Nanobody substitutions against a DUF5615 domain-containing protein

The target is a DUF5615 domain-containing protein from Cyanobacteriota: MSAIRLYIDEDSMDKDLIRALRARNVDVITVLETETEGQLDEEQLNLATSQNRVLYSHNIADFCQLHTEFIAEGKTHAGIALLSQDYSIGEQLRAILGLIATKTAEEMQNQLEFLSKYLRNG

The starting nanobody, numbered sequentially along its chain: QVQLVESGGGLVQPGGSLRLSCAASGFTVSDYWFNWYRQVPGQGLEWVTSIEPDDGEGYADSVKGRFTVSRDNPKSTVSLQMNSLKPEDTGVYYCMAVGNTPSGPVHWGQGTQVTVSS

Structure prediction before any mutation:
């Protein structure tokens, strides 16, 4: 069983979030570090999957649709974690840490998680 | 035989409410992601909301705060409470279930019409 490692897509990058995650020893990379800026959502998901990383994104509708397409076509991915950009950086951090504390990397394979559930009931 | 049947659509005035229901049969409802999509006249199919097996919920920005998805596993139903309806919400609403495994089944209902009009 392995800990979740993250890939943060272009629209979800925030320096404060990334710094806070890394301060807590979360293994995270961004689209800038892969030099893949401007790629389609599917290309980002495939890249994250090739590195065995869960993709974190604010593009909820697009990744819900993409996930459905992957399942219908028999494609696989390493996991998708979604949260609205309306949450503060502190809330985003808490939600991400909640996922990591609850699920392993293996449990995230082919799964989509709405991280707002980790913010309910404190 | 797997079946999803939507109900609860109708004509409502702007600002009104409707509650859609999706009745499922022929599979284990608790293991599926359930989704609501809508077909708006003259536009493509639009994702509206999803509910996960463990009750995680996601909402499109256009409906957040106004729509609420819920699931009742003993009754094999998923519901969509739609409040503060706008003319832009007019369309055919489809319930769709996605299995939790690769190449898992995707099941669609036949849709229910929602019309928001004075």
């Amino acid at each position: 069983m392995s800990a979740i490692r993250l890939y943060i897509d272009e629209d979800s990058m925030d320096k404060d979030l990334i710094r806070a995650l890394r301060a807590r020893n979360v293994d995270v990379i961004t689209v800038l570090e892969t030099e893949t800026e401007g790629q389609l959502d599917e290309e980002q998901l495939n890249l994250a999957t090739s590195q065995n990383r869960v993709l974190y994104s604010h593009n909820i509708a697009d990744f819900c649709q993409l996930h459905t397409e992957f399942i219908a076509e028999g494609k696989t991915h390493a996991g998708i974690a979604l949260l609205s950009q309306d949450y503060s950086i502190g809330e985003q951090l808490r939600a991400i840490l909640g996922l990591i504390a609850t699920k392993t990397a293996e449990e995230m394979q082919n799964q989509l998680e709405f991280l707002s559930k980790y913010l309910r009931n404190g | 035989q797997v079946q999803l049947v939507e109900s609860g659509g109708g004509l409502v005035q702007p600002g009104g409410s409707l509650r859609l229901s999706c009745a499922a049969s022929g599979f284990t409802v608790s293991d599926y992601w359930f989704n609501w999509y809508r077909q708006v006249p003259g536009q493509g199919l639009e994702w509206v909301t999803s509910i996960e097996p463990d009750d995680g919920e996601g909402y499109a920005d256009s409906v957040k705060g106004r729509f609420t998805v819920s699931r009742d596993n003993p009754k094999s139903t998923v519901s969509l409470q739609m409040n503060s309806l706008k003319p832009e919400d007019t369309g055919v609403y489809y319930c769709m279930a996605v299995g939790n495994t690769p190449s898992g089944p995707v099941h669609w209902g036949q849709g229910t019409q929602v019309t928001v009009s004075s």

All structures and effects of sequence changes described here are computed predictions, not measurements.

1. What does G99→K do in the binder's CDR3, where glycine only grazes target I71? It is predicted to be beneficial, and the mutant becomes the baseline. Lysine also just brushes I71, but its neighbor N100 now lies against target H67 and hydrogen bonds to it. Replacing a flexible glycine may steady the loop.

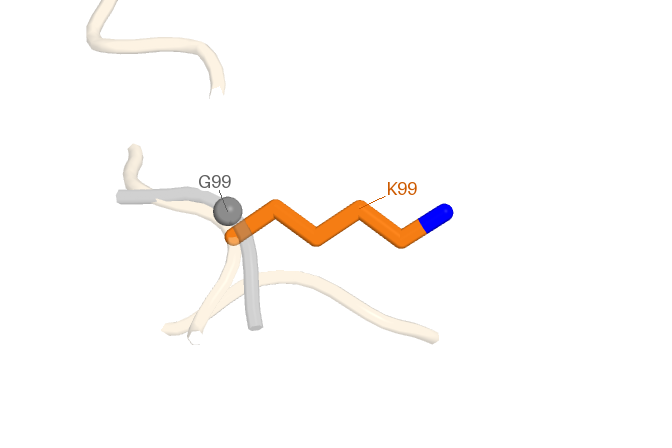
G99→K, with no target residue near enough to draw; close-ups show old side chains in gray, new ones in orange and target residues in blue. Only one of the repeated predictions is pictured each time, with dashes for its possible hydrogen bonds; the text goes by what most predictions agree on, which may be fewer bonds.

2. In CDR2, binder G56 makes slight contact with target F114 and K117. How does G56→E fare? Computed binding falls sharply, so glycine stays. The mutant has no reliable placement on the target, leaving no contacts to interpret. The loop may need glycine's small size or backbone freedom.

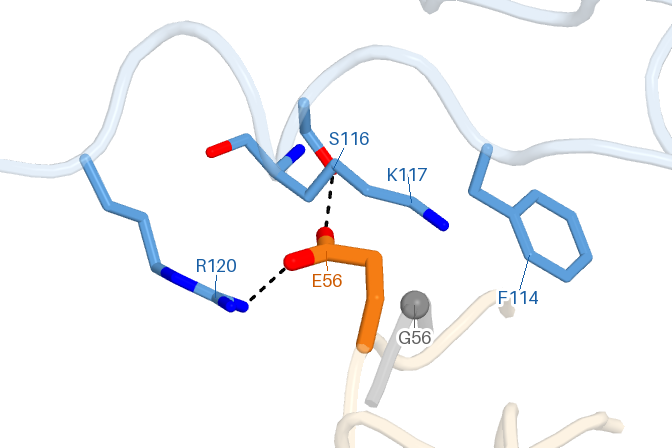
G56→E with target F114, S116, K117 and R120.

3. What follows from N100→H/T101→D/G104→D in CDR3? Binder N100 hydrogen bonds to target H67 and, through a backbone bond, Q111, while T101 and G104 skim target I71. The mutant underperforms in silico and is dropped. H100 engages Q111 more but leaves H67, neither aspartate finds a lasting partner, and binder S103 loses its backbone bond to I71. Charges beside that hydrophobic residue may be costly, though the three effects cannot be separated.

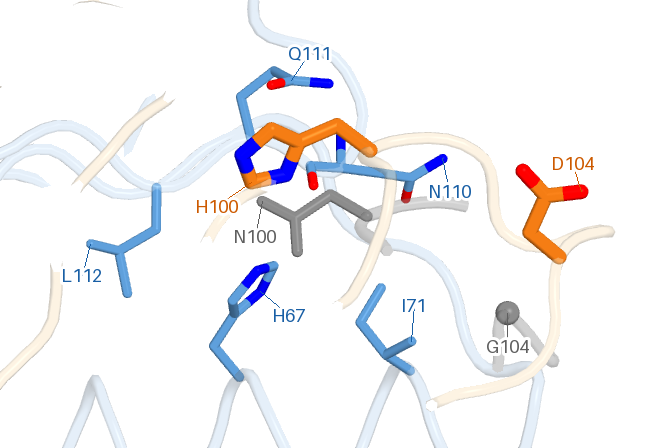
N100→H and G104→D with target H67, I71 and Q111.

4. Binder G56 lies lightly against target F114 and K117. What about an aromatic ring there, G56→F? The mutant is predicted to bind much worse and adopts no dependable pose. Since an acid and a hydrophobe both do badly, the likely problem is having a side chain here at all.

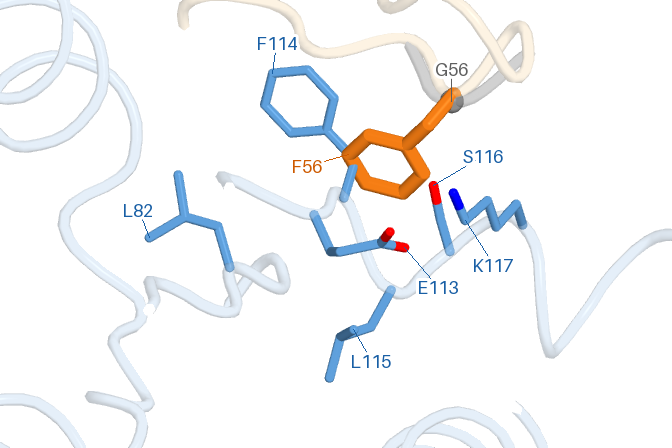
G56→F laid onto the baseline's pose, with target F114, S116 and K117.

5. Binder G58, also in CDR2, just reaches target F114. What is the effect of G58→Y? It is predicted to be strongly deleterious, and the baseline stands. No convincing complex emerges; tyrosine is plausibly too large for the space beside F114.

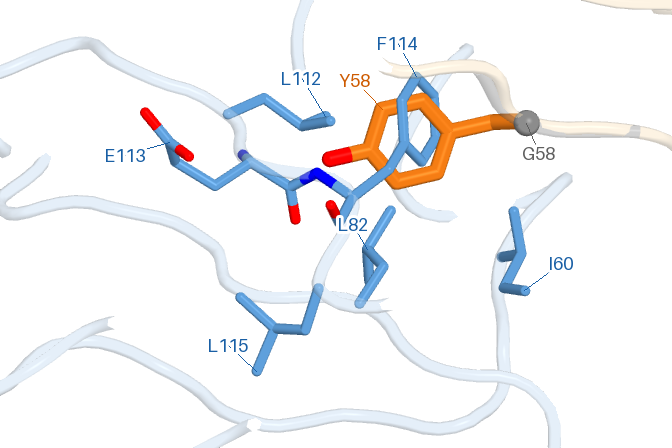
G58→Y laid onto the baseline's pose, with target I60, L112 and F114.

6. How does E52→D/G58→A/N100→S compare? Binder E52 rests against target E113 and F114, hydrogen bonds to the F114 backbone and forms a salt bridge with K117. G58 grazes F114, and N100 bonds to target H67 and Q111. Computed binding goes up, and all three substitutions enter the baseline. D52 keeps its hydrogen bond and salt bridge and no longer presses on the like-charged E113, though it remains close. A58 nestles against target I60 and F114, S100 preserves both bonds, and binder D55 and E57 gain backbone hydrogen bonds with target R120 and S116. CDR2 seems to seat more snugly, but this mutant alone cannot apportion the credit.

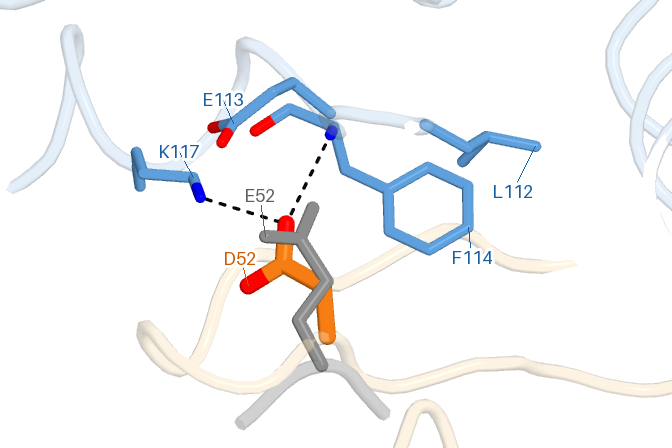
E52→D with target L112, E113, F114 and K117.

7. Binder G56 now skims target F114, S116, K117 and R120. What does G56→E do in this setting? It underperforms badly in silico and is discarded. The glutamate hydrogen bonds to S116 and forms a salt bridge with R120, but binder D52 loses its bond to the F114 backbone and D54 its salt bridge with target K103. The new contacts apparently come at the cost of the loop's fit.

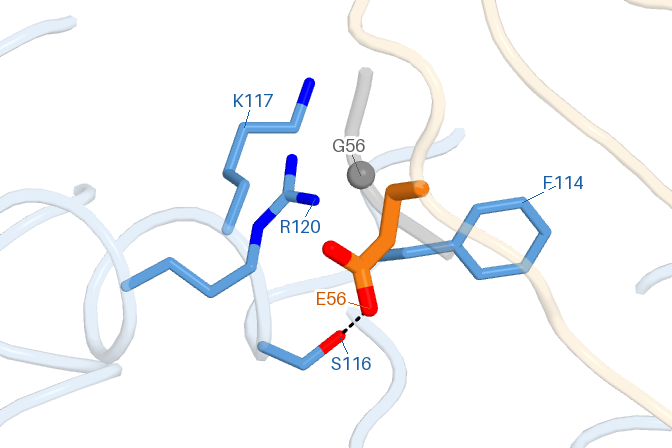
G56→E with target F114, S116, K117 and R120.

8. What happens with K99→L/S103→L/G104→Y? Binder K99 and G104 brush target I71, and S103 shares a backbone-to-backbone hydrogen bond with it. Predicted binding drops steeply, so none is kept. L103 retains that bond and adds contact with target G74, while L99 and Y104 remain marginal to I71. The contacts do not explain the loss.

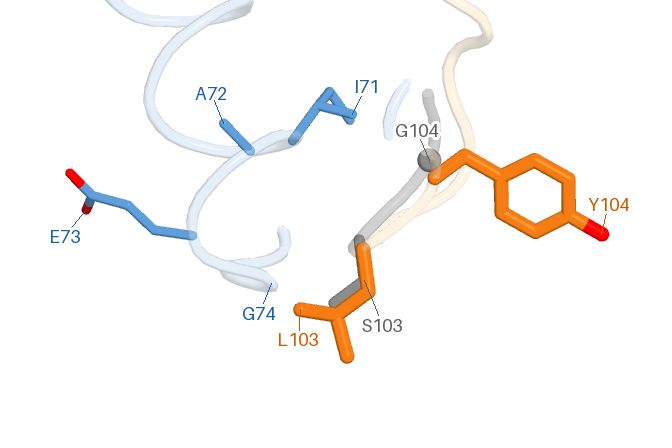
S103→L and G104→Y with target I71, A72 and G74.

9. Binder P102 sits against target G74, T76 and N110. How does P102→E change things? It is predicted to be highly deleterious, and proline stays. Glutamate gives up those contacts and merely grazes target I71, while the hydrogen bonds from binder S100 to target H67 and from S103 to I71 disappear. Proline's rigid ring probably shapes the CDR3 tip as well as touching the target.

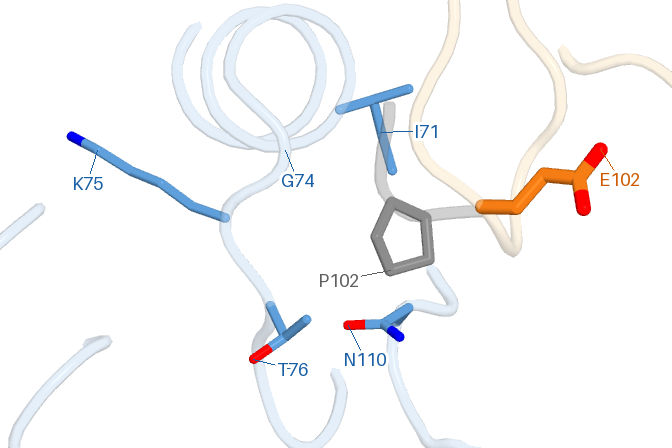
P102→E with target I71, G74, T76 and N110.

10. Binder D52 bonds to the backbone of target F114 and pairs with K117, near E113. What does the reversal D52→E do? The mutant is predicted to bind far worse, so aspartate remains. Glutamate keeps these interactions and leans on K117, while binder P102 loses target G74 and V106 moves from target T68 to A72. The extra length may nudge the binder out of register. This isolates position 52: alongside A58 and S100, the shorter acid matters.

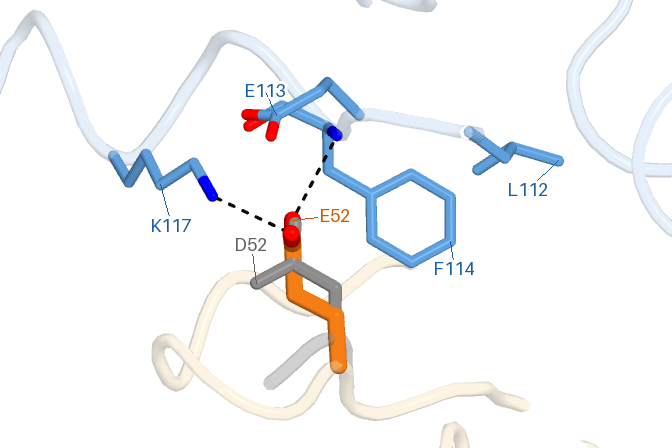
D52→E with target E113, F114 and K117.

11. Binder D54 forms salt bridges with target K103 and K117, also near E113. What comes of D54→E? The mutant outperforms the baseline in silico and replaces it. Its partners are unchanged, so the contacts give no clear reason; a longer side chain may simply reach the lysines more comfortably.

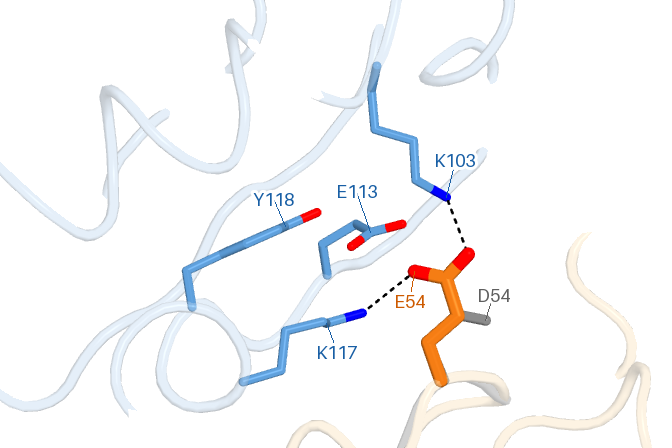
D54→E with target K103, E113 and K117.

12. With E54 in place, binder G56 still skims target F114, S116, K117 and R120. What is the result of G56→E here? Computed binding goes down sharply, and the baseline holds. E56 pairs with R120 and lies against K117, but binder D52 again loses its bond to the F114 backbone, and W33 loses contact with target C64. As before, the salt bridge seems unable to pay for disturbing the loop.

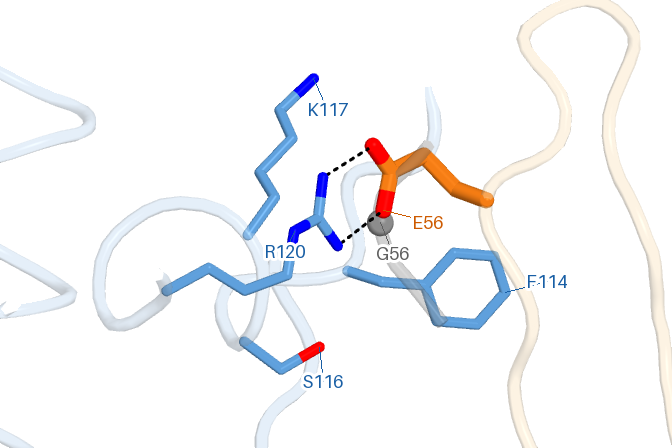
G56→E beside target F114, S116, K117 and R120.

13. How does E54→H/G56→D/E57→V perform? Binder E54 bridges target K103 and K117, G56 lies lightly along the F114 to R120 stretch, and E57 makes a backbone hydrogen bond with target S116. The combination is predicted to be strongly deleterious and is set aside. D56 pairs with R120, but H54 loses both salt bridges, V57 has no stable contact, and binder D52 releases the F114 backbone. Losing either the acid at 54 or the glycine could account for much of this.

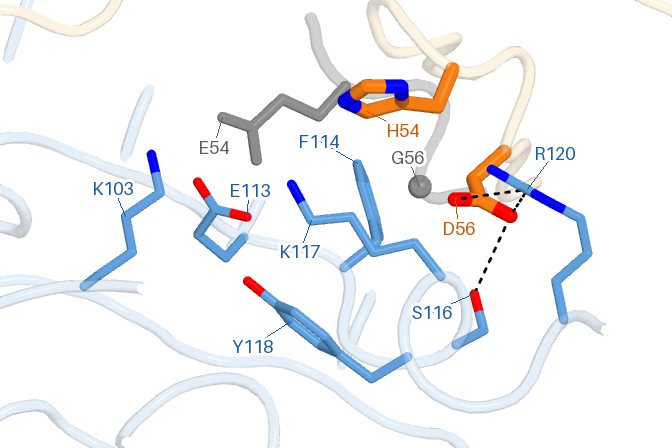
E54→H and G56→D with target K103, F114, K117 and R120.

14. What about W33→M/G56→E/V106→L, spanning all three CDRs? Binder W33 covers target C64, H67, L112 and F114, G56 grazes the F114 to R120 stretch, and V106 touches target T68. The mutant falls far below the baseline in silico and is not retained. The pose shifts: M33 keeps only L112 and F114, L106 moves to target I71, and E56 bonds to S116 and R120 while binder D52 loses the F114 backbone. Methionine probably covers less surface than tryptophan, but G56→E is costly enough alone to obscure the other effects.

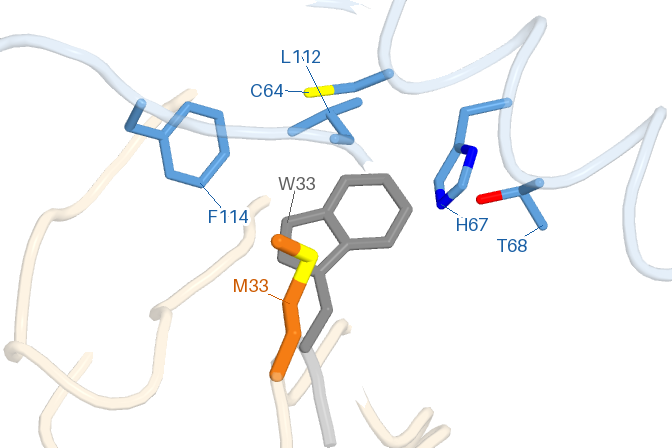
W33→M with target C64, H67, L112 and F114.

15. Binder G104 makes only glancing contact with target I71. What does G104→F do by itself? Computed binding declines steeply, so glycine is kept. The ring gains no real hold on I71, and the contacts offer no explanation. CDR3 may need glycine to turn here, which would also fit the aspartate and tyrosine mutants in 3 and 8.

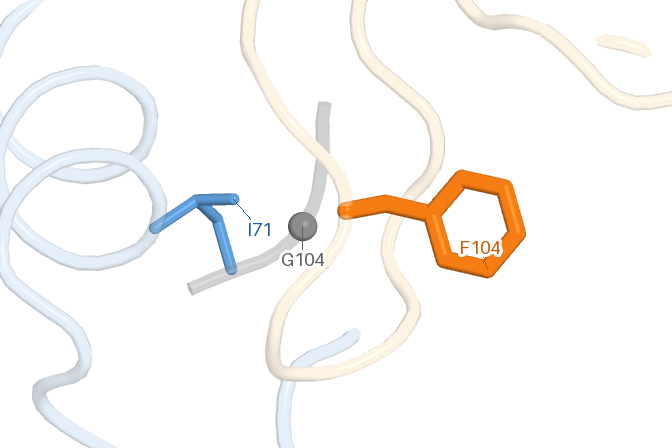
G104→F with target I71.

16. Binder T101 likewise only brushes target I71. How does T101→R fare? The mutant is predicted to bind much worse and is dropped. Arginine reaches target E107 and Q111, hydrogen bonding to the E107 backbone, but binder S100 loses its bond to target H67, P102 loses target G74, and W33 loses target C64. The new attachment may pull CDR3 from its seat.

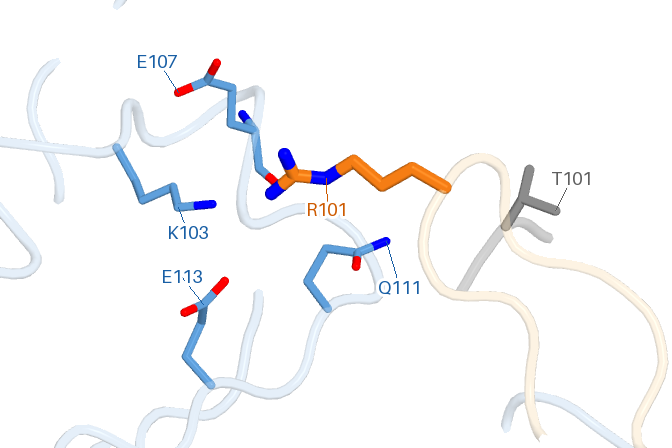
T101→R, with the old binder laid onto the new pose, near target E107 and Q111.

17. What results from V98→L/T101→R/V106→L? Binder V98 rests on target I71, T101 skims it, and V106 contacts target T68. Predicted binding goes far down, leaving the baseline unchanged. L98 stays on I71, L106 moves to target A72, and R101 only grazes target Q111. The S100 bond to H67 and the P102 contact with G74 vanish as with T101→R alone, so arginine may be responsible and the leucines cannot be judged separately.

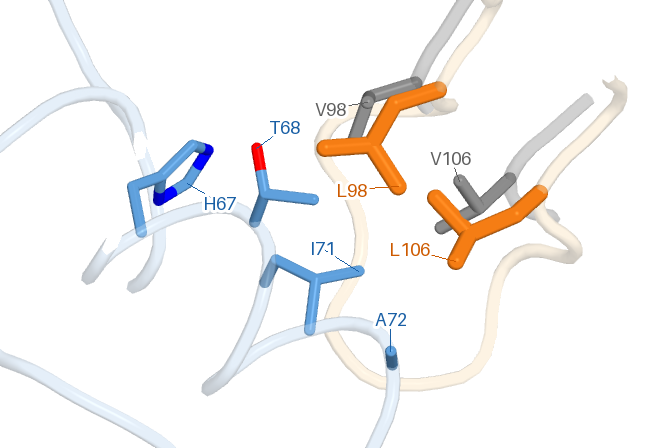
V98→L and V106→L with target T68, I71 and A72.

The best design is mutant 11, which carries E52→D/D54→E/G58→A/G99→K/N100→S and is predicted to bind far better than the start, with a confidently modelled interface: QVQLVESGGGLVQPGGSLRLSCAASGFTVSDYWFNWYRQVPGQGLEWVTSIDPEDGEAYADSVKGRFTVSRDNPKSTVSLQMNSLKPEDTGVYYCMAVKSTPSGPVHWGQGTQVTVSS

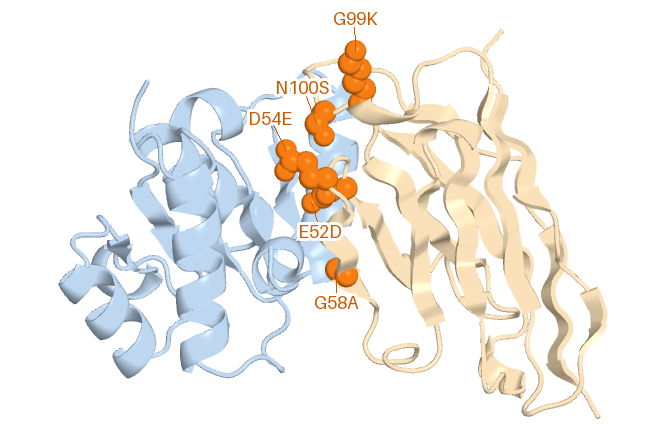
The final complex, with the target pale blue, the binder pale orange and side chains that differ from the start as orange spheres.

Against this target, the predictions favor an acidic, compact CDR2: aspartate at 52 for the target's F114 backbone and K117, glutamate at 54 for K103 and K117, glycine at 56, and a small residue such as alanine at 58 against I60 and F114. Binder W33 and W47 supply broad aromatic cover for target I60, A61, C64, H67, L112 and F114, while framework K64 pairs with target D86, though none of these was varied alone.

In CDR3, the predictions favor lysine over glycine at 99, a small polar residue at 100 for target H67 and Q111, proline at 102 and glycine at 104. Binder M96, V98 and V106 provide hydrophobic contact with target T68 and I71, and the S103 backbone bonds to I71. They disfavor side chains at 56, bulk at 58 or 104, a longer acid at 52, arginine at 101, and new polar contacts that cost the existing hydrogen bonds to target F114 and H67.